The site on this peptidylprolyl isomerase posed a mixed chemical problem: a pocket lined with aromatic and aliphatic side chains, bordered by a glycine-rich loop on one side and an arginine on another. A binder had to accommodate nonpolar surface, exposed backbone and charge within a small area. All structures and effects on binding described here came from computation rather than measurement.

Target sequence: MIEGTGASPTVSDTVEVHYHGTLTDGTVFDSSVDRGATIKFGLGQVIKGWQEGLAMMKEGGKATLVIPSELAYGDNGSGGAVPPGATLKFEVELFKVNP

Starting design, a 75-residue minibinder: MSEEELARKLRGALVIYGVKMSDELAREGARYIREGDIDEFRDEFLEEPKKEGESTDERFERFMRRFIRRKRREQ

In silico complex, binder last:
Amino acid sequence: MIEGTGASPTVSDTVEVHYHGTLTDGTVFDSSVDRGATIKFGLGQVIKGWQEGLAMMKEGGKATLVIPSELAYGDNGSGGAVPPGATLKFEVELFKVNP
Amino acid sequence: MSEEELARKLRGALVIYGVKMSDELAREGARYIREGDIDEFRDEFLEEPKKEGESTDERFERFMRRFIRRKRREQ
């Protein structure tokens, strides 16, 4: 974990990040790092676990988010990508708040 | 890359946005949406306007069927 020095985002902000997302068994379901480009999005557009996790970060920071199913897809999951009850793990680097 | 693997990548690209994509729709998408289209696919969904009373999942399904139809025509 690397604590940033800048602002922490709120649900109304846009952020720019890199992320690498896995299931707890290490299966990668998505990665902006593997695609070689950051992503930008409104924090209100993402699952609650990301909203909460990113709100605790600061611009310039890097963290591991371990998101329990209650803050992601719950007992129902999302087909083959997210099993029922799955915990999601993300390595997240927060580059900019409101880039 | 297998159609099943690409379907999984399509789902994965929207995991952080809370979208529930059916297995049937993901497999249909994988027939027409290439790995190189995934950024376009995501960005256009995020810009899709919500209709009154529409859930995120309803908005996504409407968007994805239209996106697939366009990609099918481009082949």

In the starting model, the binder's first helix ended in the pocket, where its Ile16 lay against target Tyr19, Val46, Trp50 and Phe90. The following loop ran past target Tyr73, and the third helix faced target Arg35. Each variant was made from the working design, the best so far, and compared with it.

## Variant 1: position 20

Binder lysine 20, a loop residue resting against target Tyr73, was changed to asparagine. The mutation was expected to enhance affinity and entered the working design. Asn20 kept the contact with Tyr73 and added none, so the contacts did not explain the gain.

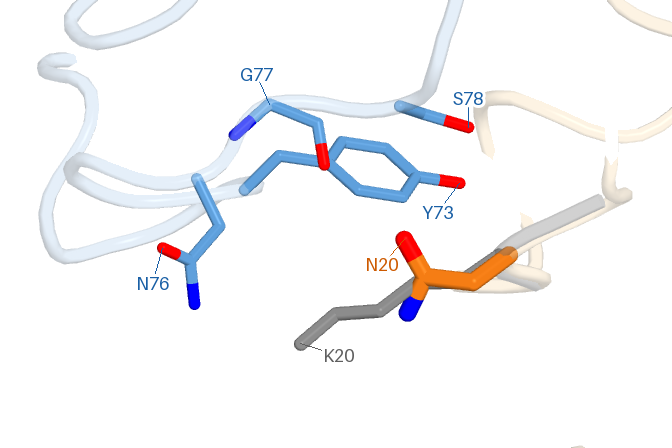
Lysine 20 to asparagine near target Tyr73, Asn76, Gly77 and Ser78, with the old side chain in gray, the new one in orange and target residues in blue. Each close-up shows one of several predicted models, with close polar atoms joined by dashes; only those that persist from model to model count as bonds in the text.

## Variant 2: position 21

Methionine 21, in the same binder loop, only grazed target Ser78 and was changed to leucine. This variant came out behind in the prediction and was dropped. Leu21 had no consistent contact with the target. So little was lost at the interface that the cause may have lain in how a branched side chain fitted the binder's own loop.

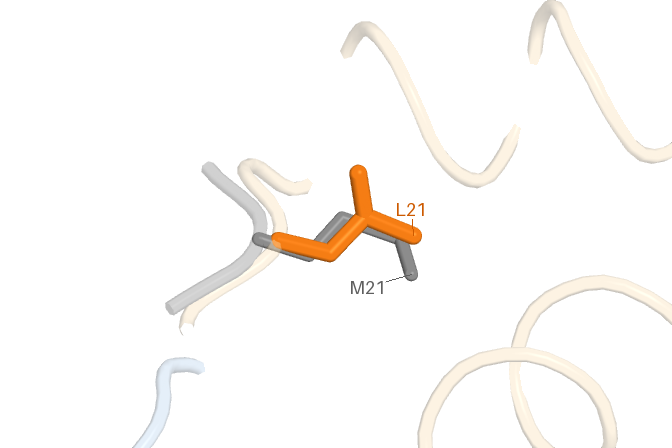
Methionine 21 to leucine, with no target residue near enough to be drawn.

## Variant 3: position 16

Binder isoleucine 16 was changed to phenylalanine. The isoleucine had occupied the pocket formed by target Tyr19, Val46, Trp50 and Phe90, with a backbone-to-backbone hydrogen bond to target Ile47. The mutation was predicted to be very harmful and was rejected. The binder could no longer be placed with confidence, probably because a rigid ring was too bulky for the pocket, despite being suitably nonpolar.

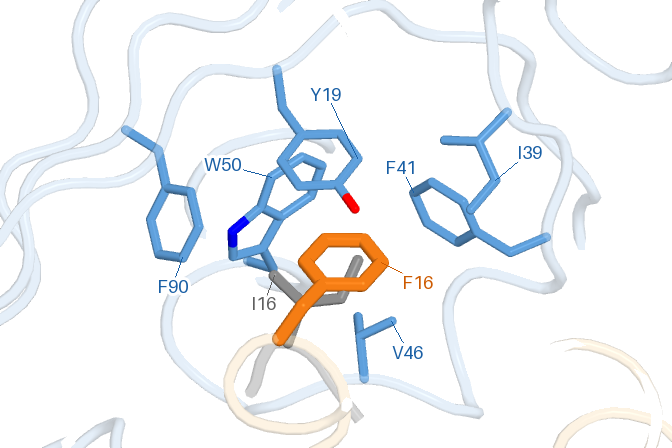
Isoleucine 16 to phenylalanine among target Tyr19, Ile39, Phe41, Val46, Trp50 and Phe90.

## Variant 4: positions 14 and 39

Two binder mutations came together: leucine 14 to histidine and aspartate 39 to asparagine. Leu14, in the first helix, had brushed target Tyr73, while Asp39, in the third, had formed a salt bridge with target Arg35. The pair was inferior by the score and was not kept.

His14 remained marginal, and Asn39 made a hydrogen bond to Arg35. Binder Arg11 gained contact with target Gly80, and binder Tyr17 left target Gln45. Trading a charge pair for a neutral bond was a plausible cost, although neither mutation was tested alone.

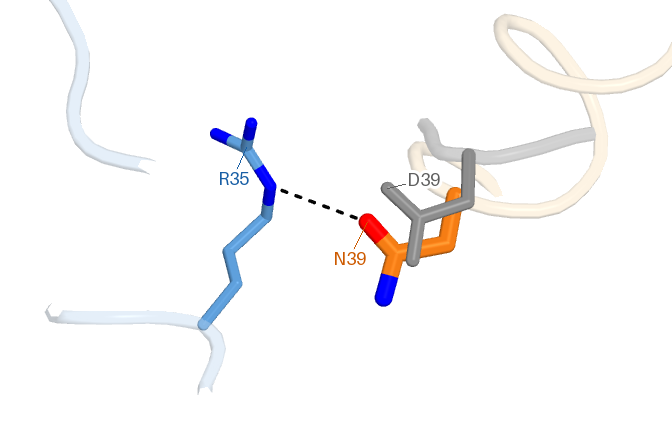
Aspartate 39 to asparagine beside target Arg35.

## Variant 5: position 42

Arginine 42, in the binder's third helix, was changed to phenylalanine. It had leaned on target Ile39 while sitting close to the like charge of target Arg35. The mutation was predicted to be harmless but no real help, and the working design retained the arginine.

Phe42 found no stable contact. The binder's residues 14, 15 and 20 gained contacts with target Tyr73 or Ser78, while its Arg11 lost target Gly79 and its Tyr17 lost target Phe41 and Gln45. Relief of charge repulsion may have been offset by lost packing.

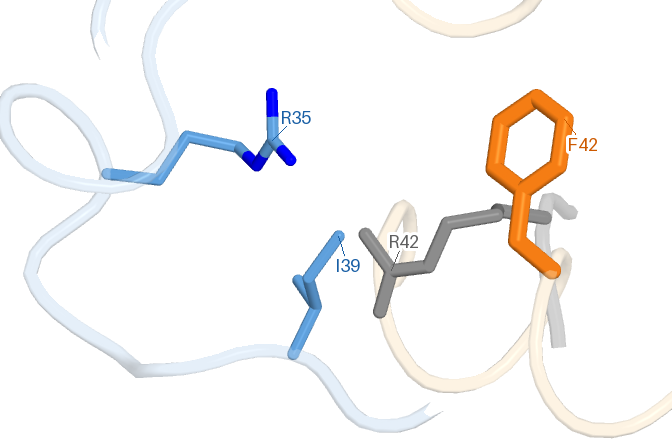
Arginine 42 to phenylalanine near target Arg35 and Ile39.

## Variant 6: positions 13 and 46

This variant combined binder alanine 13 to threonine with leucine 46 to tyrosine. Ala13, in the first helix, had lightly touched target Tyr19 and Asp30. Leu46, in the third, had packed against target Gln45 and made a backbone hydrogen bond to it. Together the mutations were expected to reduce affinity, and both were discarded.

Thr13 stayed peripheral, and Tyr46 lay against target Lys40 and Phe41 instead of Gln45. Binder Arg8 and Ile16 picked up target Gly80 and Phe41, respectively, but binder Val19 lost its hydrogen bond to target Ser78. The new packing may not have repaid the lost bonds, though the two mutations could not be separated.

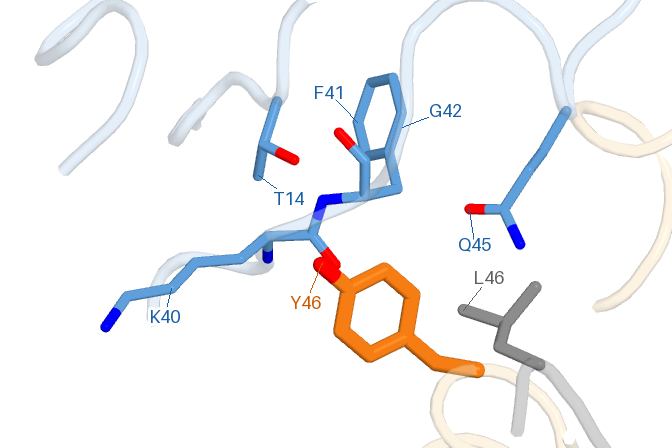
Leucine 46 to tyrosine near target Thr14, Lys40, Phe41, Gly42 and Gln45.

## Variant 7: position 46

Binder leucine 46, still packed against target Gln45, was changed to asparagine. The variant fell far behind in the prediction and was set aside. No reliable bound arrangement emerged. Asparagine is shorter, polar and less favorable in a helix, so it may have disturbed both the packing and the binder's local structure.

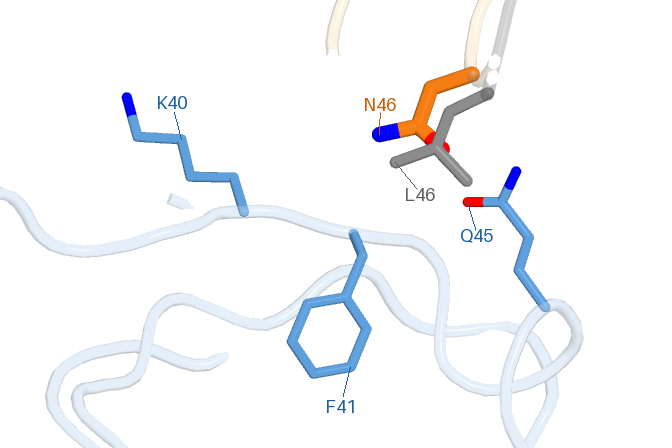
Leucine 46 to asparagine, laid onto the earlier design's pose, near target Lys40, Phe41 and Gln45.

## Variant 8: position 20

Binder asparagine 20, which rested on target Tyr73, was changed to methionine. By the score this variant was inferior, so the asparagine stayed. Met20 lay against target Ser78 instead of Tyr73. Since asparagine had also outranked lysine, a short polar side chain seemed to suit this loop position better than a long, flexible one.

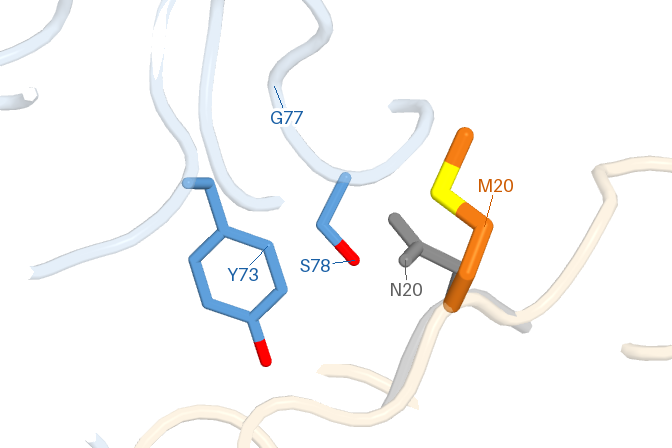
Asparagine 20 to methionine beside target Tyr73, Gly77 and Ser78.

## Variant 9: position 23

Aspartate 23, in the binder's second helix, had only fleeting contact with target Gly80 and was changed to leucine. The mutation was predicted to be harmful and was not adopted. Leu23 made no lasting contact, and although binder Val15 gained packing on target Tyr73, binder Val19 lost its hydrogen bond to target Ser78. The glycine-rich loop mainly offers polar backbone, which probably gave leucine little to pack against.

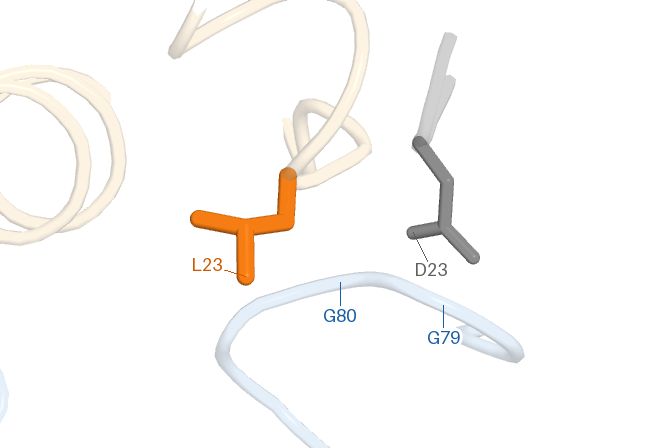
Aspartate 23 to leucine near target Gly79 and Gly80.

## Variant 10: position 19

Binder valine 19, a loop residue with backbone hydrogen bonds to target Tyr73 and Ser78, was changed to phenylalanine. A large reduction in affinity was expected, and the valine was retained. The model gave no trustworthy placement of the binder. Although the original bonds used the backbone, a larger side chain may have prevented the loop from adopting the shape they required.

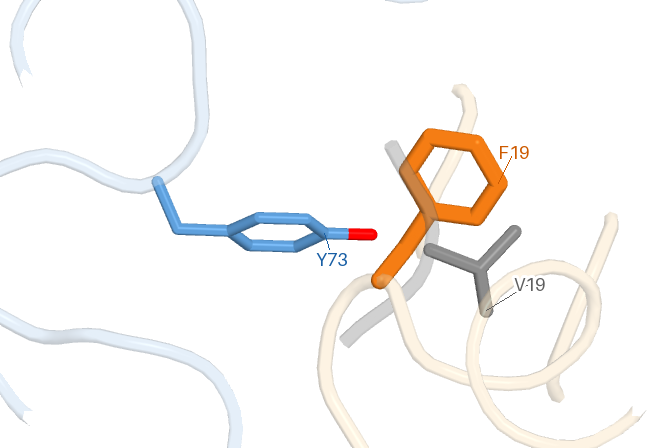
Valine 19 to phenylalanine, laid onto the earlier design's pose, beside target Tyr73.

## Variant 11: position 16

Binder isoleucine 16, seated among target Tyr19, Val46, Trp50 and Phe90, was changed to lysine. The prediction put this variant behind, and it was dropped. Lys16 kept the backbone bond to target Ile47, hydrogen-bonded to Tyr19 and packed against Tyr19, Phe41, Trp50 and Phe90, but not Val46. Its flexible chain apparently fitted where phenylalanine had not, yet burying a charge probably cost more than the new bond returned.

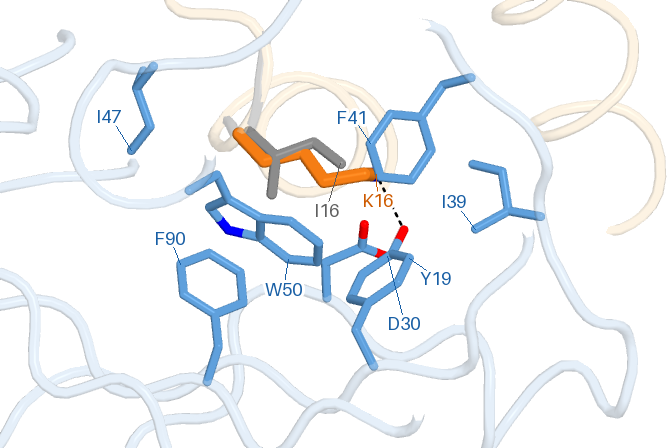
Isoleucine 16 to lysine among target Tyr19, Asp30, Ile39, Phe41, Ile47, Trp50 and Phe90.

## Variant 12: position 17

Tyrosine 17, at the end of the binder's first helix, was changed to phenylalanine. Its ring had lain against target Phe41, Gln45 and Val46. This variant came out far ahead in the prediction and became the working design.

Phe17 kept those contacts and added target Ile39, while binder Ile16 exchanged target Val46 for Phe41. The tyrosine hydroxyl had shown no hydrogen bond to the target, so removing it probably spared the cost of burying a polar group against a largely nonpolar surface.

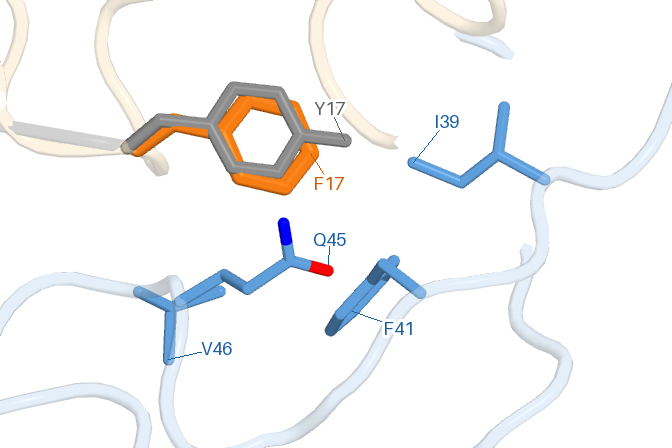
Tyrosine 17 to phenylalanine against target Ile39, Phe41, Gln45 and Val46.

## Variant 13: position 19

Binder valine 19, whose backbone at this stage bonded to target Tyr73, was changed to methionine. The mutation was predicted to be severely harmful and was rejected. As with phenylalanine, the complex could not be modelled confidently. A flexible side chain thus fared no better than a ring, suggesting that the loop needed valine's compact, branched shape.

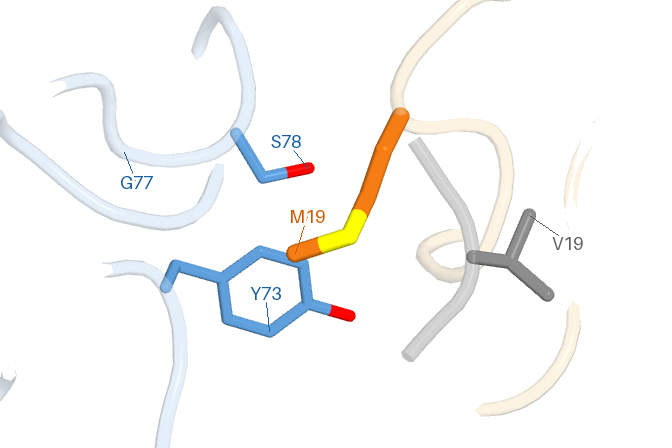
Valine 19 to methionine, laid onto the earlier design's pose, near target Tyr73, Gly77 and Ser78.

## Variant 14: positions 12 and 42

Binder glycine 12 to glutamate was paired with arginine 42 to methionine. Gly12, in the first helix, had skimmed target Phe29 and Asp30, and Arg42 had touched target Ile39 near Arg35. The variant was far inferior by the score, and neither mutation was kept.

Glu12 pressed against Phe29, while Met42 only grazed Arg35 and Ile39. Binder Arg11 gained a hydrogen bond to the backbone of target Gly79 and binder Leu46 reached Ile39, but binder Ile16 lost target Phe41. Because replacing Arg42 had been tolerated earlier, crowding an acidic side chain near Asp30 was the likelier cause, though it was not isolated.

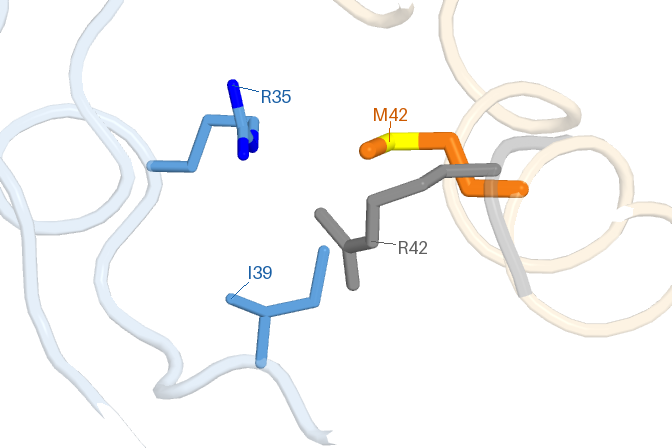
Arginine 42 to methionine near target Arg35 and Ile39.

## Variant 15: position 42

Binder arginine 42, still against target Ile39 and near target Arg35, was changed to glutamine. The mutation was predicted to be helpful and was carried forward.

Gln42 kept the Ile39 contact and hydrogen-bonded to target Tyr19 and Arg35. Binder Leu46 gained target Ile39 and Phe41, while binder Ile16 lost Phe41 and binder Phe17 lost target Gln45. Phenylalanine and methionine had also removed the positive charge, but only glutamine supplied hydrogen bonds, which probably accounted for its advantage.

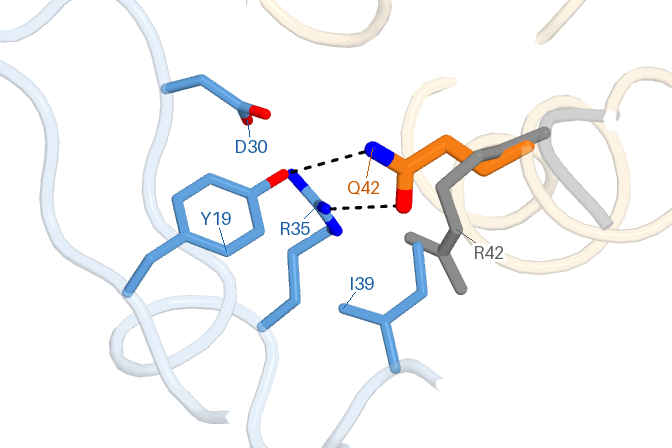
Arginine 42 to glutamine among target Tyr19, Asp30, Arg35 and Ile39.

## Variant 16: positions 11 and 14

In the binder's first helix, arginine 11 to methionine was combined with leucine 14 to methionine. Arg11 had packed against target Gly80 and Ala81, and Leu14 had brushed target Tyr73. The pair was expected to enhance affinity and joined the working design.

Met11 touched only Gly80, and Met14 remained marginal. Binder Val15 gained packing on Tyr73 and binder Asp23 bonded to the Gly80 backbone, while binder Phe17 lost target Ile39 and Phe41. The binder may have settled closer to the glycine-rich loop, but neither mutation could be credited individually.

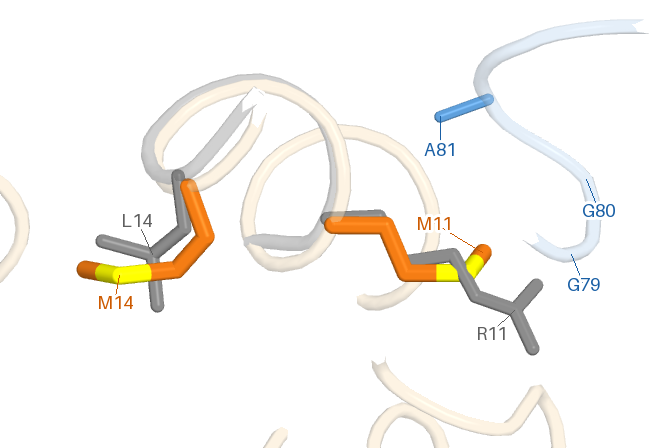
Arginine 11 to methionine and leucine 14 to methionine, with target Gly79, Gly80 and Ala81.

## The resulting design

The best design overall was variant 16, which carried Met11, Met14, Phe17, Asn20 and Gln42. It came out far ahead of the starting design in the prediction, and its interface was modelled with confidence.

Final sequence: MSEEELARKLMGAMVIFGVNMSDELAREGARYIREGDIDEFQDEFLEEPKKEGESTDERFERFMRRFIRRKRREQ

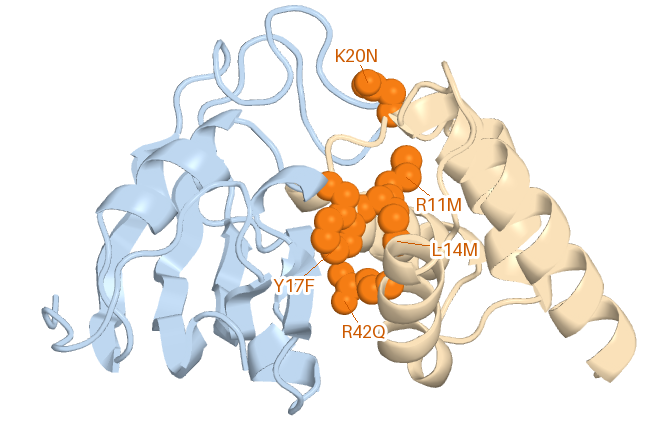
The whole final complex, with the target in pale blue, the binder in pale orange and side chains that differ from the start as orange spheres.

## What the predictions favored

At the center, the predictions favored a medium-sized aliphatic side chain, isoleucine, at binder position 16, packed against target Tyr19, Trp50 and Phe90 and bonded through its backbone to Ile47. Beside it, they favored a ring without a hydroxyl at binder position 17, against target Val46. Binder Val15 covered target Phe29, Tyr73 and Val82, and the backbones of binder Val15, Gly18 and Val19 bonded to Tyr73. This loop fared best with compact valine at 19 and short, polar asparagine at 20.

At the rim, the favored design placed binder Asp23 against the backbone of target Gly80, and met target Arg35 with an acid at binder position 39 and a neutral amide at 42. Leucine at binder position 46 covered target Ile39, Phe41 and Gln45. Methionines at binder positions 11 and 14 were supported only as a pair.

The predictions argued against a ring or a charge at binder position 16, larger side chains at 19, leucine at 21 or 23, and asparagine at 46. Less certainly, since they were tested only with other mutations, they also disfavored glutamate at 12 and loss of the charge at 39.